# Design review of a minibinder against a DUF5678 domain-containing protein

The target was a DUF5678 domain-containing protein.

Target sequence: MDAVPAVNKERLVAQGEALYQQRLKSQLDPTYHGQIVAIEVESGDYFIGKSVTEAARKAREKYPEKVFYFVKIGFPAVHVRR

Starting binder sequence: QSFRYVFQIIKNGGDDDDDDDKIIKIMIEIIEEIFKINPKLKYANLKYKVKGKTYEVRAYRVDLQ

All structures and outcomes described here came from computation, not from measurement.

Step 1. The starting binder, the first template, received Asp16Lys in a loop and Thr54Tyr in its third strand. Neither original residue had a stable contact with the target. For this variant, the predicted strength of binding grew greatly, and it became the template. Lys16 made no lasting contact, but Tyr54 lay against target Met1. Binder Arg58 also gained contact with target Val4 and a hydrogen bond to the target's Pro5 backbone, while binder Phe3 left target Val78. Engaging the target's N-terminus may have helped, though the two substitutions were not tested separately.

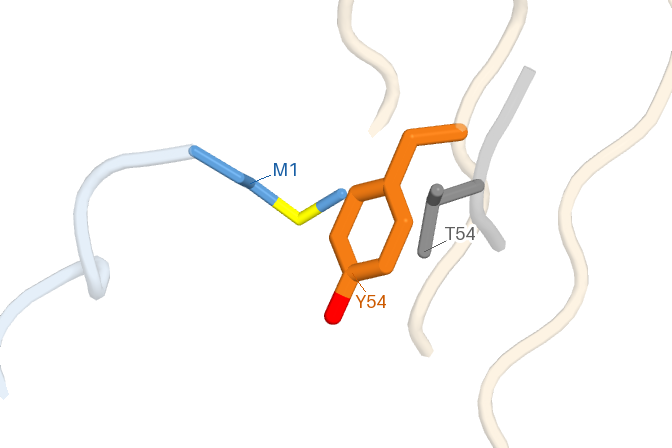
Thr54Tyr beside target Met1, with the old side chain in gray, the new one in orange and the target in blue. The close-ups each come from a single predicted structure, whose polar contacts are dashed; the text goes by what most predictions agree on, which may be fewer bonds.

Step 2. Arg4Tyr replaced a first-strand arginine that formed a salt bridge with target Glu17, touched target Tyr69, Val71 and Ala77, and hydrogen-bonded to the target's Phe75 backbone. The variant behaved in the predictions as a severely compromised binder and was discarded. It could not be placed reliably on the target. Tyrosine lacks arginine's charge and flexible reach, so it probably could not sustain that network.

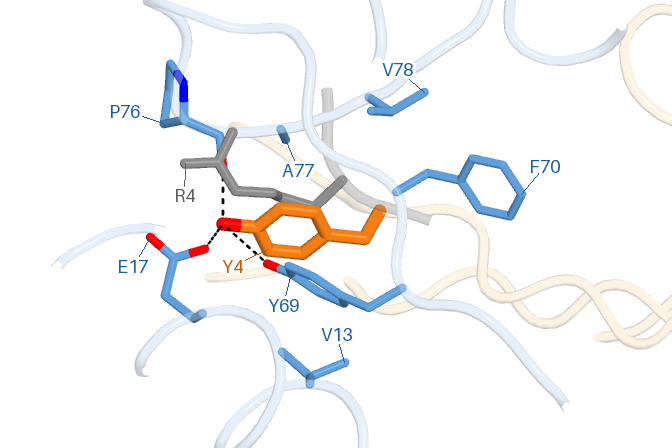
Arg4Tyr with target Val13, Glu17, Tyr69, Phe70, Pro76, Ala77 and Val78.

Step 3. Phe7Val in the first strand was paired with Glu32Tyr in the helix. Both original residues touched target Val52, and Phe7 also met target Phe70 and shared a backbone hydrogen bond with target Phe68. The variant's computed affinity came out far behind that of the template, which was retained. No dependable binding arrangement emerged. Valine may have been too short for this hydrophobic patch, or the new tyrosine may have crowded it.

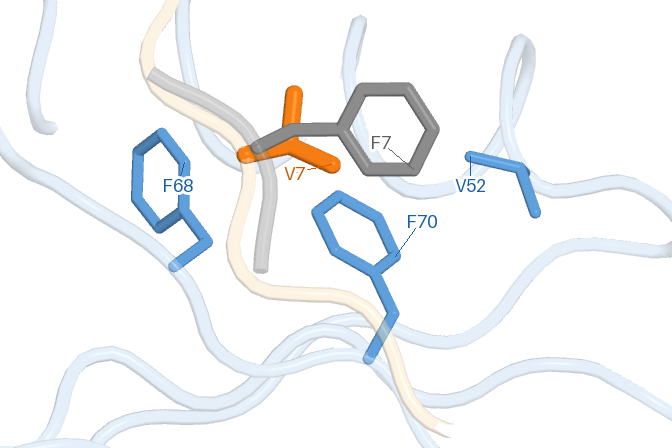
Phe7Val with target Val52, Phe68 and Phe70.

Step 4. Phe7Met alone changed the same strand residue, whose ring rested on target Val52 and Phe70. With this modification, predicted affinity rose sharply, and the variant became the template. Met7 kept both contacts and the backbone bond to target Phe68, while binder Tyr5 gained packing against target Phe70 and binder Phe3 against target Pro76. A long, flexible hydrophobic side chain probably let the strand settle better than a rigid ring did.

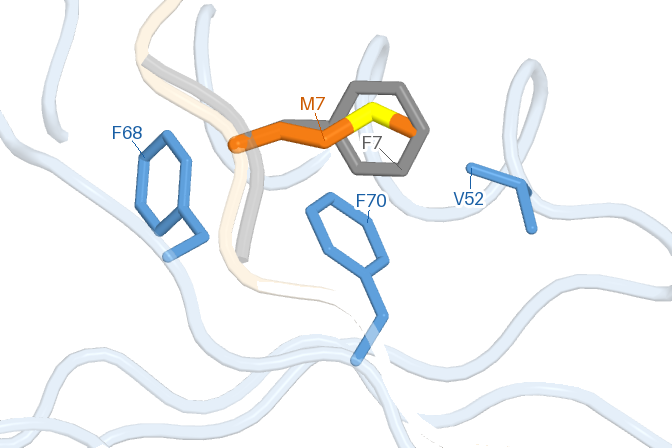
Phe7Met with target Val52, Phe68 and Phe70.

Step 5. Phe3Pro altered a loop residue that lay against target Lys72, Phe75, Pro76 and Val80 and shared a backbone hydrogen bond with that lysine. For this variant, the modelled strength of binding shrank, and the template stood. Pro3 kept the backbone bond but none of the packing, and binder Asp63 lost target Val78. The backbone bond alone was apparently no substitute for the ring's broad nonpolar surface.

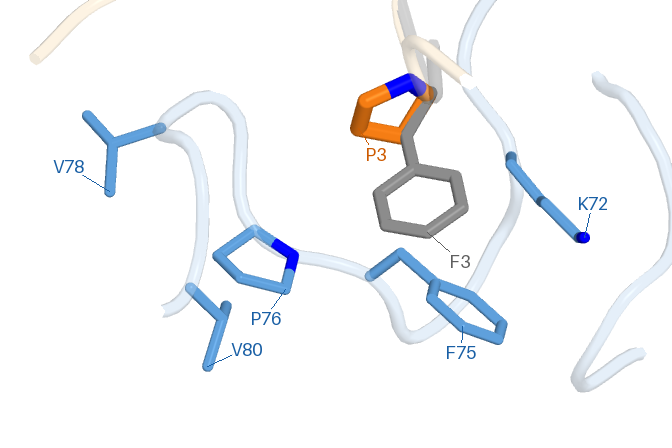
Phe3Pro with target Lys72, Phe75, Pro76, Val78 and Val80.

Step 6. Ile10Lys in the first strand came with Arg61Gln in the third. Ile10 had touched target Val4, and Arg61 target His79. The variant behaved as an improved binder in the predictions and became the template. Lys10 now lay against target Glu65, while Gln61 only grazed target His79. New hydrogen bonds joined binder Arg4 to target Tyr69 and binder Gln8 to the target's Glu65 backbone, and binder Pro39 reached target His79, although binder Arg58 lost a bond to target Val4. Lysine plausibly suited its acidic neighbor, but no salt bridge appeared and neither substitution could be credited alone.

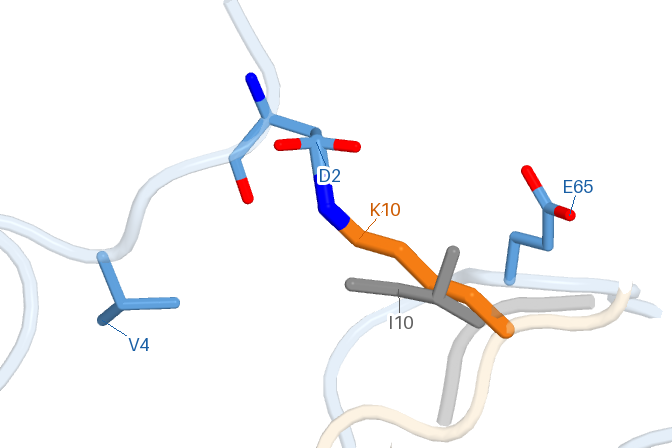
Ile10Lys with target Asp2, Val4 and Glu65.

Step 7. Tyr60Trp enlarged a third-strand residue that touched target Val4 and Lys9 and hydrogen-bonded to that valine's backbone. Set against the template, the variant's predicted affinity came out about even, and it was not adopted. Trp60 retained only the contact with target Lys9. Either the valine contacts mattered little or the larger ring made up for them.

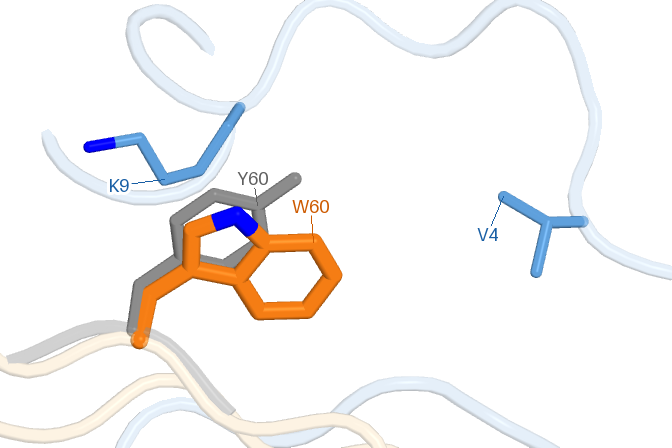
Tyr60Trp with target Val4 and Lys9.

Step 8. Ile28Val shortened a helix residue touching target Val52 and Thr53, and Val62Ala shortened a third-strand residue touching target Val13. With these substitutions, computed affinity fell, so the template was kept. Both smaller residues retained their partners, but binder Gln1 and Phe3 lost their hold on target Val80, and binder Pro39 left target His79. Less hydrophobic bulk may have loosened the overall fit, with each substitution's share unknown.

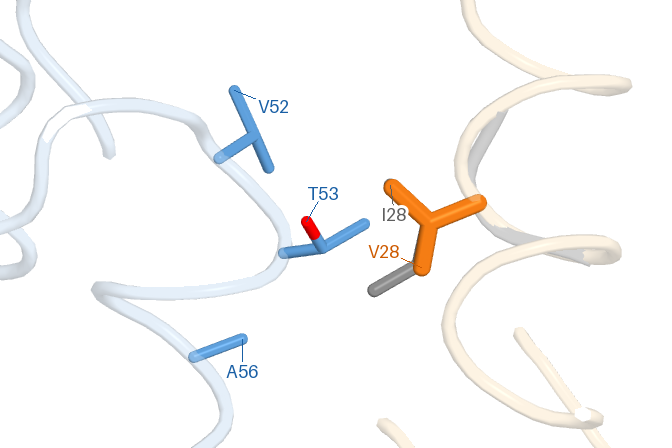
Ile28Val with target Val52, Thr53 and Ala56.

Step 9. Tyr5Gln and Met7Tyr changed two first-strand residues that both covered target Val52 and Phe70, and whose backbones bonded to target Phe70 and Phe68, respectively. For this variant, the expected strength of binding shrank drastically, and it was set aside. Its position on the target was too uncertain to assign contacts. Polar glutamine may have covered the patch poorly, a rigid ring at position 7 may have fitted badly, or both.

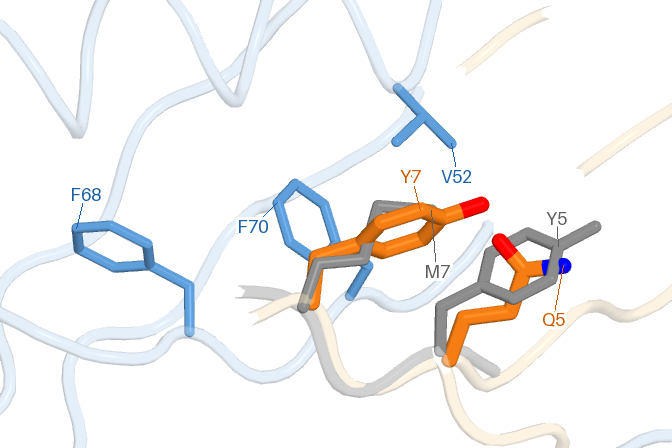
Met7Tyr and Tyr5Gln with target Val52, Phe68 and Phe70.

Step 10. Phe3Tyr and Phe35Tyr each added a hydroxyl group. Phe3 had rested on target Lys72, Phe75, Pro76 and Val80, whereas Phe35, in the helix, only brushed target His79. The variant was predicted to behave as a compromised binder and was not kept. Tyr3 lost target Val80, as did binder Gln1, and Tyr35 had no stable partner. Binder Tyr60 also left target Val4, though binder Tyr43 gained target Lys9. The hydroxyl at position 3 may have suited its largely nonpolar surroundings poorly, but its effect was not isolated.

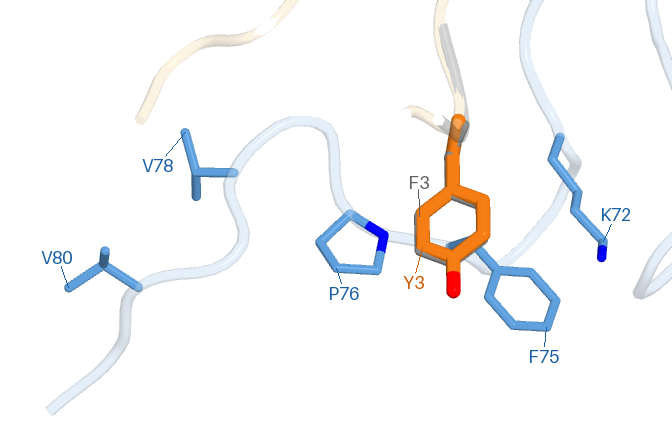
Phe3Tyr with target Lys72, Phe75, Pro76, Val78 and Val80.

Step 11. Glu32Leu changed a helix residue touching target Val52, and Pro39Ser a loop residue touching target His79. The variant's modelled affinity came out roughly level with that of the template, which stayed in place. Both new residues kept those partners, but binder Tyr5 and Ile28 lost target Val52, and binder Tyr60 lost target Val4. Leucine may simply have taken over packing that its neighbors had supplied.

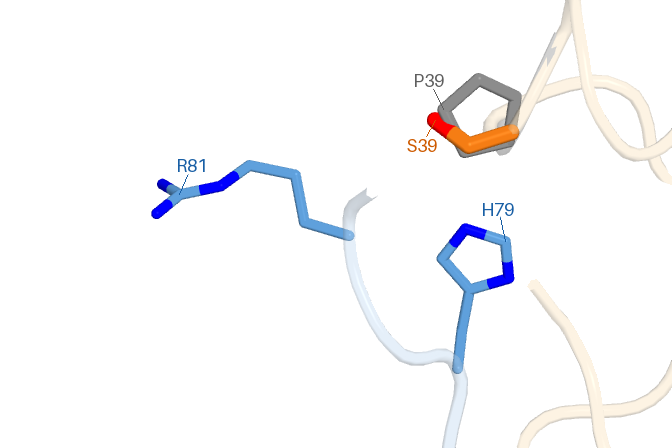
Pro39Ser with target His79 and Arg81.

Step 12. Phe3Val replaced the loop ring lying on target Lys72, Phe75, Pro76 and Val80, while Asn12Arg replaced a first-strand residue that scarcely reached target Glu65. With the binder so modified, predicted affinity fell, and the template was unchanged. Arg12 formed a salt bridge with target Glu65, but Val3 held only target Lys72. Binder Gln1, Arg4 and Pro39 also each lost an interaction. The missing aromatic surface probably outweighed any benefit from the new charge pair, consistent with step 5.

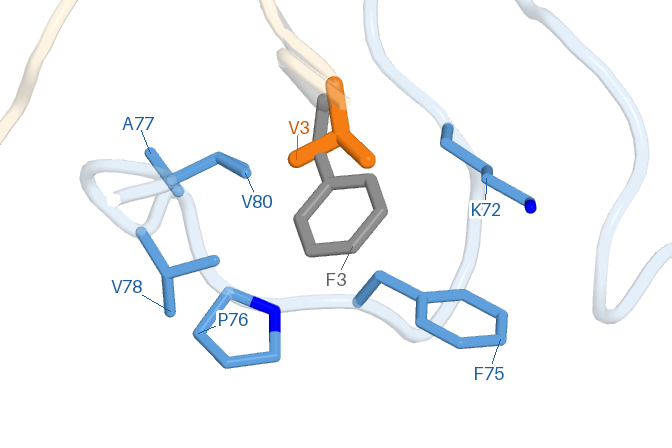
Phe3Val with target Lys72, Phe75, Pro76, Ala77, Val78 and Val80.

Step 13. Asp21Ser removed a helix carboxylate that touched target Arg57 and formed a salt bridge with target Arg60. For this variant, the computed strength of binding persisted at about the same level, and the template kept Asp21. Ser21 made only glancing contact with target Arg57, and binder Lys10 left target Glu65. The salt bridge apparently contributed little, as is common where water competes for charged groups.

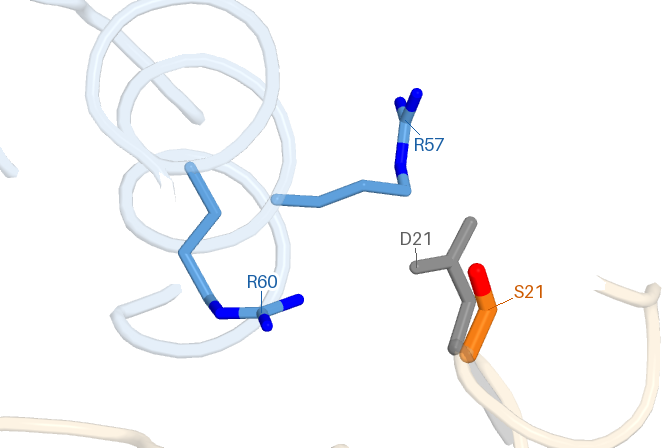
Asp21Ser with target Arg57 and Arg60.

Step 14. Ile24Met changed a helix residue touching target Arg60, and Leu64Arg changed the C-terminal loop. Leu64 had nestled against target Val13, Glu17 and Ala77, sharing a backbone hydrogen bond with that alanine. The variant behaved as a weaker binder in the predictions and was dropped. Met24 still met target Arg60, to which binder Ile9 gained a backbone hydrogen bond, but Arg64 lost all of leucine's partners and merely skimmed target His79. Binder Gln1 and Phe3 lost contacts too. A charged residue in leucine's partly hydrophobic site seemed the likelier cause.

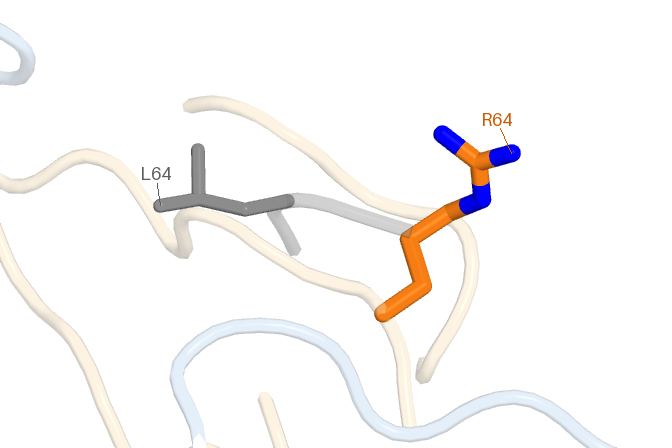
Leu64Arg, with the old binder superimposed on the new pose and no target residue near enough to be drawn.

Step 15. Leu64Asn alone replaced the same leucine at target Val13, Glu17 and Ala77. Set against the template, its predicted affinity came out behind, and leucine stayed. Asn64 touched only target His79, binder Gln1 and Phe3 lost target Val80, and binder Pro39 lost target His79. This single substitution supported the inference that nonpolar packing at position 64 anchored the binder's tail.

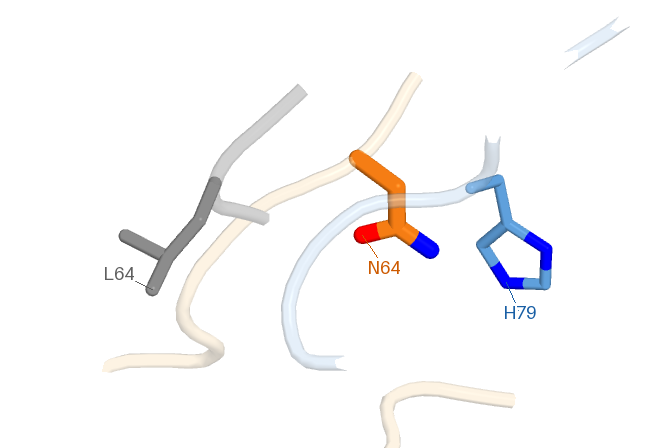
Leu64Asn with target His79, the old binder superimposed on the new pose.

Step 16. Met7Phe restored the ring at the strand position touching target Val52 and Phe70, while Ile28Leu changed the helix residue touching target Val52 and Thr53. With these substitutions, expected affinity fell steeply, and the template was retained. No trustworthy model of the complex resulted. Step 4 had already favored methionine over phenylalanine, so the reversal probably contributed, and leucine's different branching may have added to the misfit.

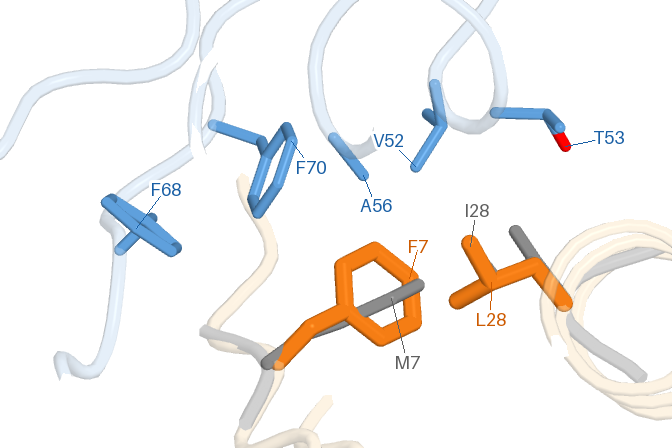
Met7Phe and Ile28Leu with target Val52, Thr53, Ala56, Phe68 and Phe70.

The best design was the template from step 6, which carried Phe7Met, Ile10Lys, Asp16Lys, Thr54Tyr and Arg61Gln. It was predicted to bind far better than the starting binder, and its interface was modelled with confidence.

Final binder sequence: QSFRYVMQIKKNGGDKDDDDDKIIKIMIEIIEEIFKINPKLKYANLKYKVKGKYYEVRAYQVDLQ

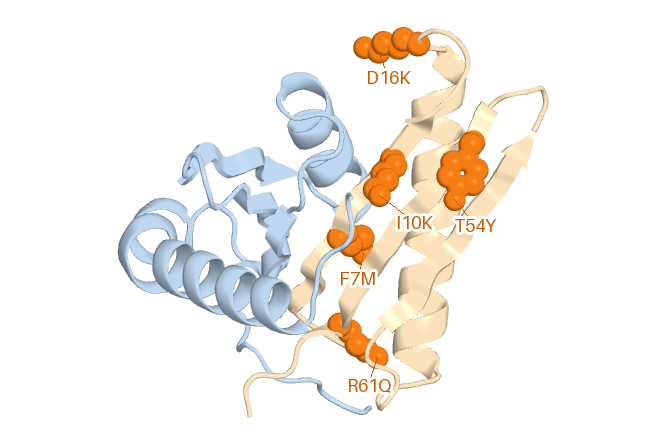
The whole final complex, with the target in pale blue, the binder in pale orange and the side chains that differ from the start as orange spheres.

Overall, the predictions favored a binder whose backbone at positions 3, 5 and 7 paired with target Lys72, Phe70 and Phe68. Along that stretch they preferred phenylalanine at position 3 for target Phe75, Pro76 and Val80, arginine at 4 for target Glu17 and nearby hydrogen-bond partners, and flexible methionine at 7, beside binder Tyr5, for target Val52 and Phe70. In the tail they preferred leucine at 64. Binder Tyr54, Lys16, Lys10 and Gln61 were supported only by paired substitutions, as was keeping Tyr5 and the hydrophobic bulk of Ile28 and Val62.

The predictions disfavored losing the ring at binder position 3, exchanging Arg4 for tyrosine, and placing polar or charged residues at 64. Every variant with a ring or valine at 7 also trailed the best design. The substitutions tried at binder positions 21, 32, 39 and 60 were tolerated without gain. Apart from the Arg4 network, salt bridges appeared to matter less than well-fitted nonpolar packing.